Our target was a histidine phosphatase family protein from Alteromonadales.

Its sequence: MKTFKQSLLTACLFLGAAQTAMATCLPEKIYLTRHAEKLIEQGNRDPDLSAKGQARAKRIAEMFENIKVDHLLATPYKRTQQTLMPLGKAKNLEITEYDPRKGREFVEQLKNDYCKQTLVVSGHSNTVPNMLQALGIMFEVKVGGYTFKHQPSIILSEEEFGQLFAVSFNQGKPVLEVLSSNG

The starting minibinder: MIIIRLPGGPPILGIPISDEDEKELVAMLKEYERLYLEGSGEAAKKMPVLEEKIANLLNRITNH

Structure prediction before any mutation:
Amino acid sequence: MKTFKQSLLTACLFLGAAQTAMATCLPEKIYLTRHAEKLIEQGNRDPDLSAKGQARAKRIAEMFENIKVDHLLATPYKRTQQTLMPLGKAKNLEITEYDPRKGREFVEQLKNDYCKQTLVVSGHSNTVPNMLQALGIMFEVKVGGYTFKHQPSIILSEEEFGQLFAVSFNQGKPVLEVLSSNG
Amino acid sequence: MIIIRLPGGPPILGIPISDEDEKELVAMLKEYERLYLEGSGEAAKKMPVLEEKIANLLNRITNH
């Protein structure tokens, strides 16, 4: 008993050093999407989704019909929450809020606190690319005849609502698949 | 045009940009990459200010 327990502790210490890099049990999959199309209302900083945005939110729910979803996460804005509401209804899931200004901390939370779970995250044109980079997705940016491999941020076009970014992990390395909610 | 892709992959995203904003963005991205590759403590002090300037420009060109 004592000798066996001491041997396990020694093995755990060796695995502990390797497992500090691998001991974070990663999510099964993280889906990230920008919020769907919103109404354009002068003076309203938190408008509802437009009819087009509501249709997109329903298409997003349909994309997950045969996919297990464990958690829905959105910023404190109606547009990000309403993008996930049809999915939440379909899966009987509540939406958890996160702070869009703390994206790096949020990504670390996702990696540490959602072992083997499937997450769907709604965010913004400037925060979704930053969260992808924080997950370890490396983009190349071509602009003005130059290619940049080391850039601080990427922003989605305001006309691009249809991209759903699916991140999984292969032996701790992120793998990206880009899906479409455009129907 | 700003084109985003995985290394060696096809374009994922294209973002239209004016010639004036393109020149400004290119200049800032060149400097950011230079500081990143330098990797010194002095470079690390400059990078947060430059990151903010790049983010502000990108927010402006994507929120039209």

Every structure and binding outcome here was predicted by computer; none was measured.

The first mutant, I4->V, did not appreciably alter the predicted association relative to the starting design. On the binder's first strand, valine rested against the target's F139 and I154 just as isoleucine had, so the extra methyl group seemed dispensable. The binder's T62 lost its contacts with target L156 and E158. The start remained the running best.

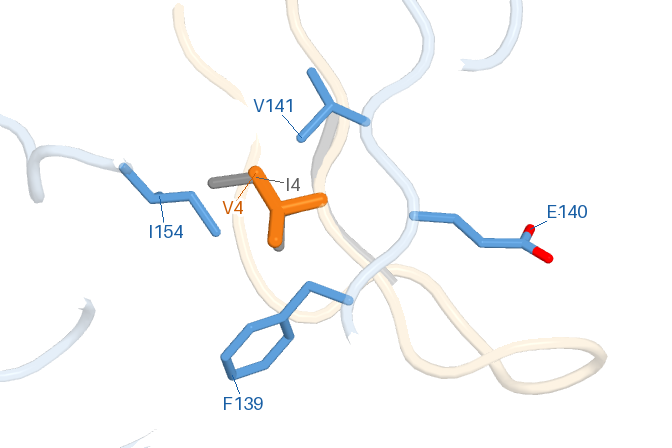
I4->V beside target F139 and I154, with the old side chain gray, the new one orange and target residues blue. In every panel, a dashed line is a polar contact in that particular model; the text follows the consensus of the predictions, so the two can differ.

The L25->Y mutant was predicted to bind more tightly than the running best. From the binder's first helix, leucine had only grazed the target's V143, whereas tyrosine lay against both V141 and V143. Its broad ring probably covered these nonpolar side chains more fully. This mutant became the running best.

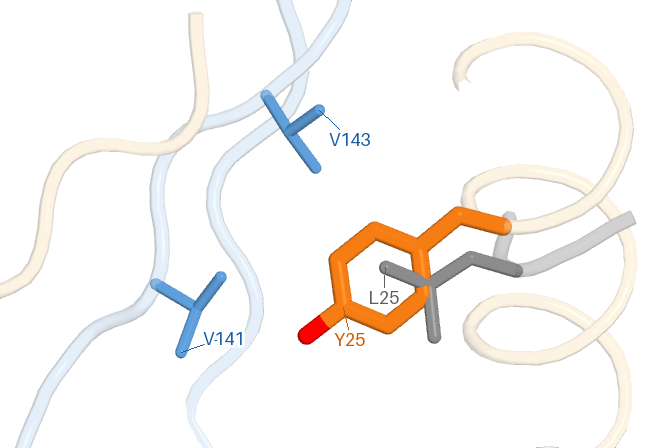
L25->Y with target V141 and V143.

L29->A, when placed in the running best, left modelled binding about where it was. One helical turn beyond position 25, alanine still touched the target's F148, and its backbone gained a hydrogen bond to Q151. The binder's E33 also reached target F148 and K149, perhaps offsetting the lost bulk. Leucine stayed.

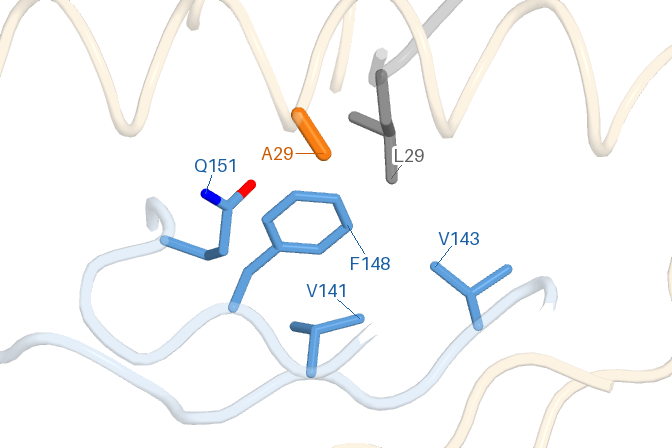
L29->A with target F148 and Q151.

Relative to the running best, I54->V made no clear difference to the computed association. Either side chain reached from the binder's second helix to the target's P152, suggesting that the shorter one sufficed against the proline ring. The mutation was not kept.

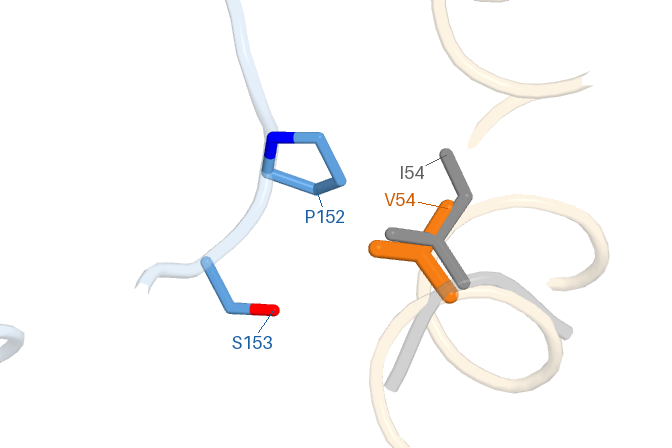
I54->V near target P152 and S153.

A mutant combining I3->F, P7->K and I54->M was expected to bind less tightly, and was dropped. Binder position 3 kept its backbone hydrogen bond with target K142, and position 54 still met P152. The new loop lysine touched target E140, as proline had, but brought a positive charge close to K149. Repulsion was a plausible cause, though none of these mutations was tested separately.

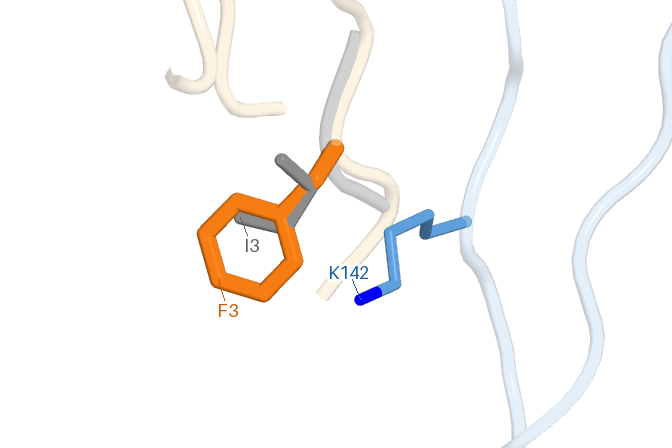
I3->F beside target K142.

Placing Y32->T in the running best shifted predicted binding unfavorably. Tyrosine had stretched from the first helix across the target's H150, Q151 and P152; threonine offered only a hydrogen bond to Q151. The binder's E33 and I54 also lost their hold on that loop. A small polar side chain apparently could not replace the ring's surface, and tyrosine stayed.

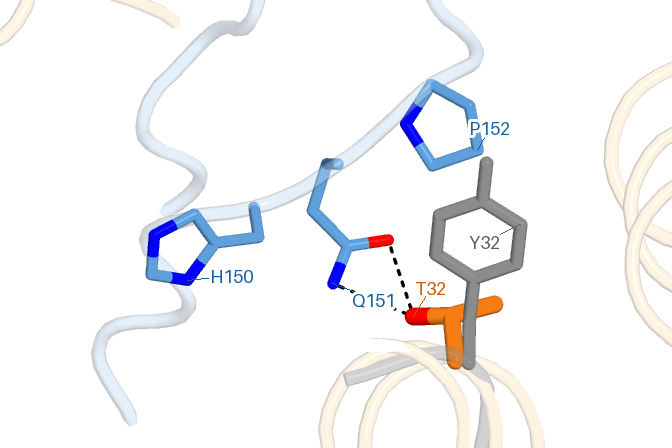
Y32->T with target H150, Q151 and P152, the old binder overlaid on the new pose.

Relative to the running best, E22->H weakened the modelled association and was set aside. Glutamate, in the first helix, had lain against the target's V143 and G144. The mutant could not be placed reliably, so its contacts offered no explanation.

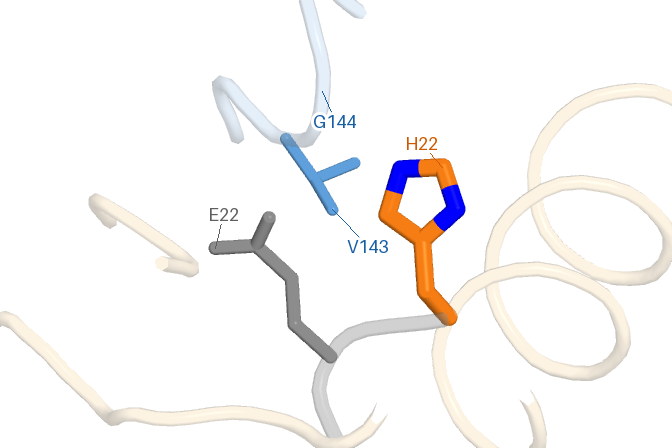
E22->H near target V143 and G144.

The mutant carrying R5->Y, Y25->V and L58->V was predicted to hold the target less tightly, and was not kept. On the binder's first strand, tyrosine preserved the backbone pairing with target E140 but replaced the salt bridge with a hydrogen bond. Valine at 25 no longer reached target V141, while valine at 58 still met I155. The binder's I12 also lost its hydrogen bond to target Q163. Losing the ring at 25 may have contributed, but the effects could not be separated.

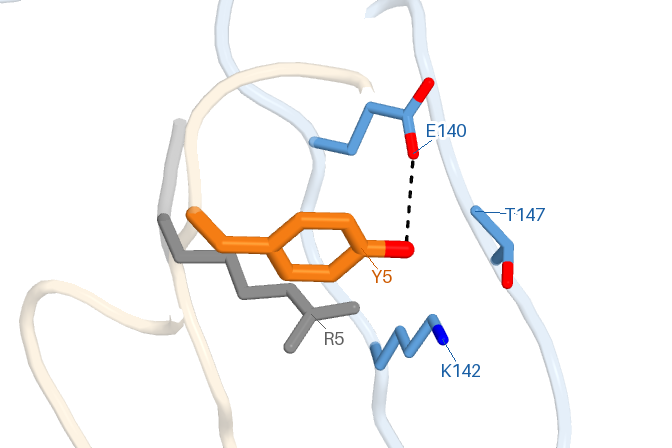
R5->Y with target E140 and K142.

R5->L, introduced by itself, left computed binding essentially unchanged. Leucine kept the backbone hydrogen bond and leaned on the target's E140 and K142. It gave up the salt bridge to E140 but also removed a positive charge near K142, and those effects may have cancelled. Arginine was retained.

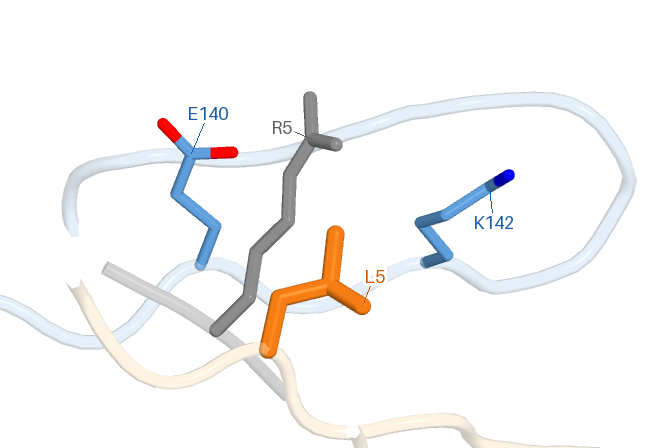
R5->L with target E140 and K142.

Relative to the running best, L13->T greatly strengthened the predicted association. Leucine, on the binder's second strand, had touched the target's L156 and E160. Threonine kept L156, let go of E160 and formed a hydrogen bond to the backbone of S157. A small side chain with a hydroxyl probably suited this partly polar loop better than a purely greasy one. This became the running best.

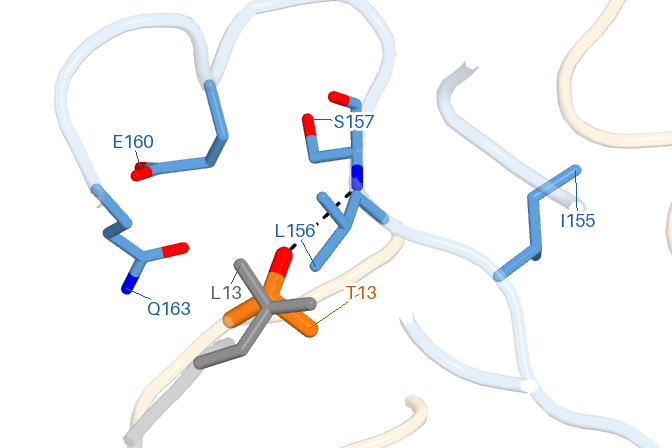
L13->T with target L156, S157 and E160.

The L29->F mutant was expected to bind less tightly than the running best. Leucine had rested on the target's F148, and phenylalanine additionally touched V141, Q151 and P152. Those added contacts did not explain the decline, although the rigid ring may have crowded a space where even alanine had been adequate. Leucine stayed again.

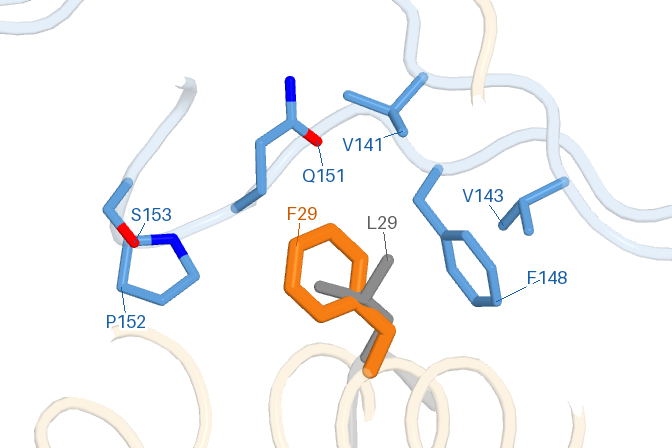
L29->F among target V141, F148, Q151 and P152.

E22->M, when placed in the running best, left predicted binding much as it was, and was not adopted. Methionine met the target's V143 and G144, as glutamate had. Set beside the histidine result, this suggested that a flexible, unbranched side chain mattered more here than a negative charge.

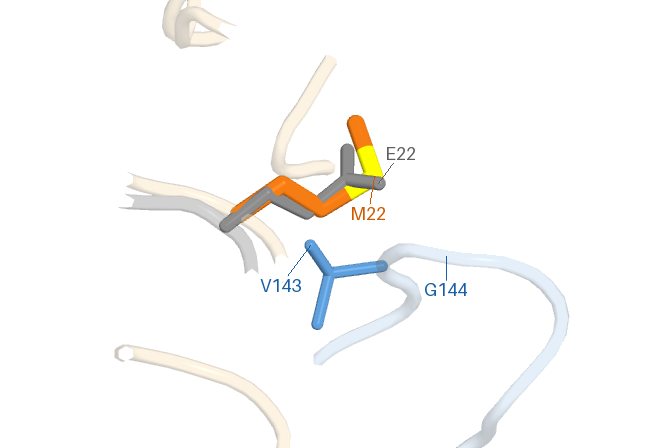
E22->M near target V143 and G144.

Together, I3->D, I4->M and Y32->M greatly weakened the computed association. Aspartate preserved the backbone bond with target K142, but methionine at 4 lost target F139, and methionine at 32 lost H150 and Q151, keeping only P152. The salt bridge from binder R5 to target E140 also disappeared. With both strand and helix affected, no single mutation could be blamed, and all were discarded.

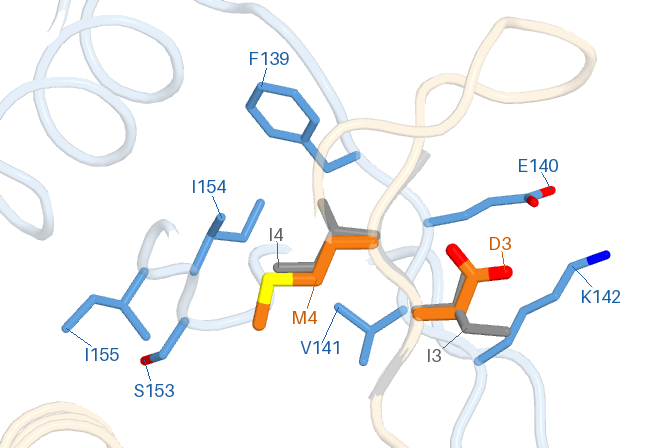
I4->M and I3->D with target F139, K142 and I154.

The Y25->I mutant was predicted to bind far less tightly than the running best. Isoleucine missed the target's V141 and only brushed V143, much like the original leucine. Farther away, the binder's T13 lost its contacts with target L156 and S157. The result reinforced the inference that position 25 needed the reach of a ring, and tyrosine stayed.

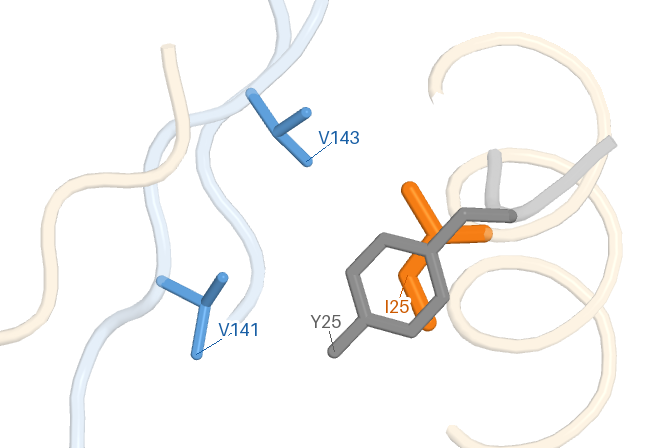
Y25->I with target V141 and V143.

I4->V, P7->R and I61->L, placed together in the running best, shifted modelled binding very favorably. Valine kept the contacts with target F139 and I154, and leucine at 61, in the second helix, skimmed I155 and E158 where isoleucine had made no lasting contact. Proline at 7 had touched only target E140. Arginine lay along M138, F139, E140 and K149, paired its backbone with M138, and hydrogen bonded to the backbones of F139 and K149. The binder's N59 also gained a hydrogen bond to target N126.

Arginine seemed the likeliest contributor, since I4->V had been neutral earlier, but it was never tested alone. Its guanidinium group offered more hydrogen bond donors than lysine's amine, which might explain why a positive charge was tolerated near K149 this time. All three mutations were kept.

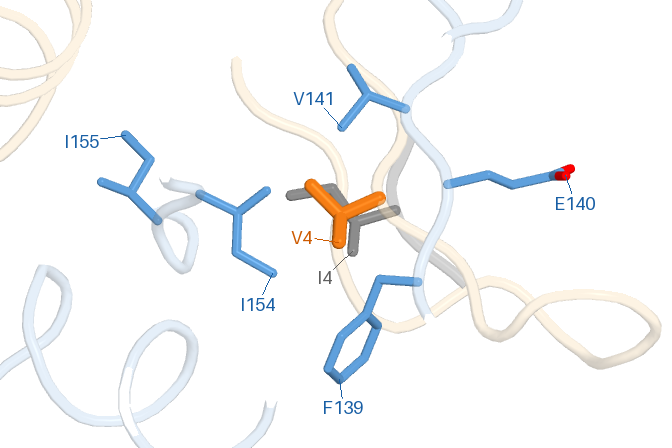
I4->V with target F139, V141 and I154.

That mutant was the best overall, with far better predicted binding than the start, and it carried I4->V, P7->R, L13->T, L25->Y and I61->L.

Its sequence: MIIVRLRGGPPITGIPISDEDEKEYVAMLKEYERLYLEGSGEAAKKMPVLEEKIANLLNRLTNH

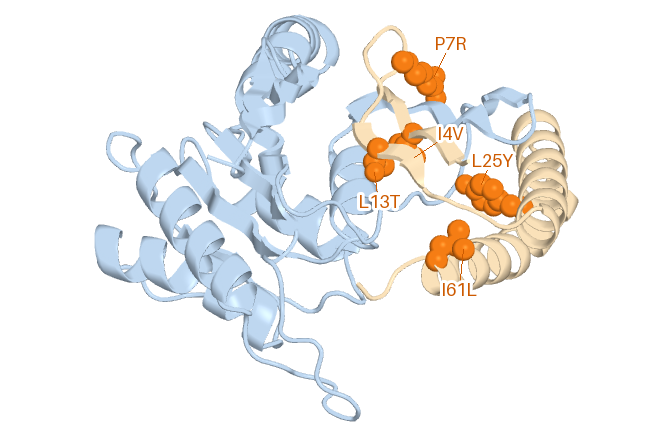
The whole final complex, with the target pale blue, the binder pale orange and side chains that differ from the start as orange spheres.

So what did this target want from a binder? The predictions favored a first strand paired through its backbone with target E140 and K142, with valine or isoleucine at binder position 4 against F139 and I154. Position 5 accepted arginine or leucine. They favored threonine at 13, bonding to the backbone of target S157, and probably arginine at 7. On the binder's first helix, they favored tyrosine at 25, over target V141 and V143, and at 32, over the loop from H150 to P152. Binder position 22 accepted flexible glutamate or methionine, 29 accepted leucine or alanine, and 54 accepted isoleucine or valine. The predictions argued against histidine at 22, phenylalanine at 29, possibly lysine at 7, and trading the tyrosine at 25 or 32 for a smaller side chain.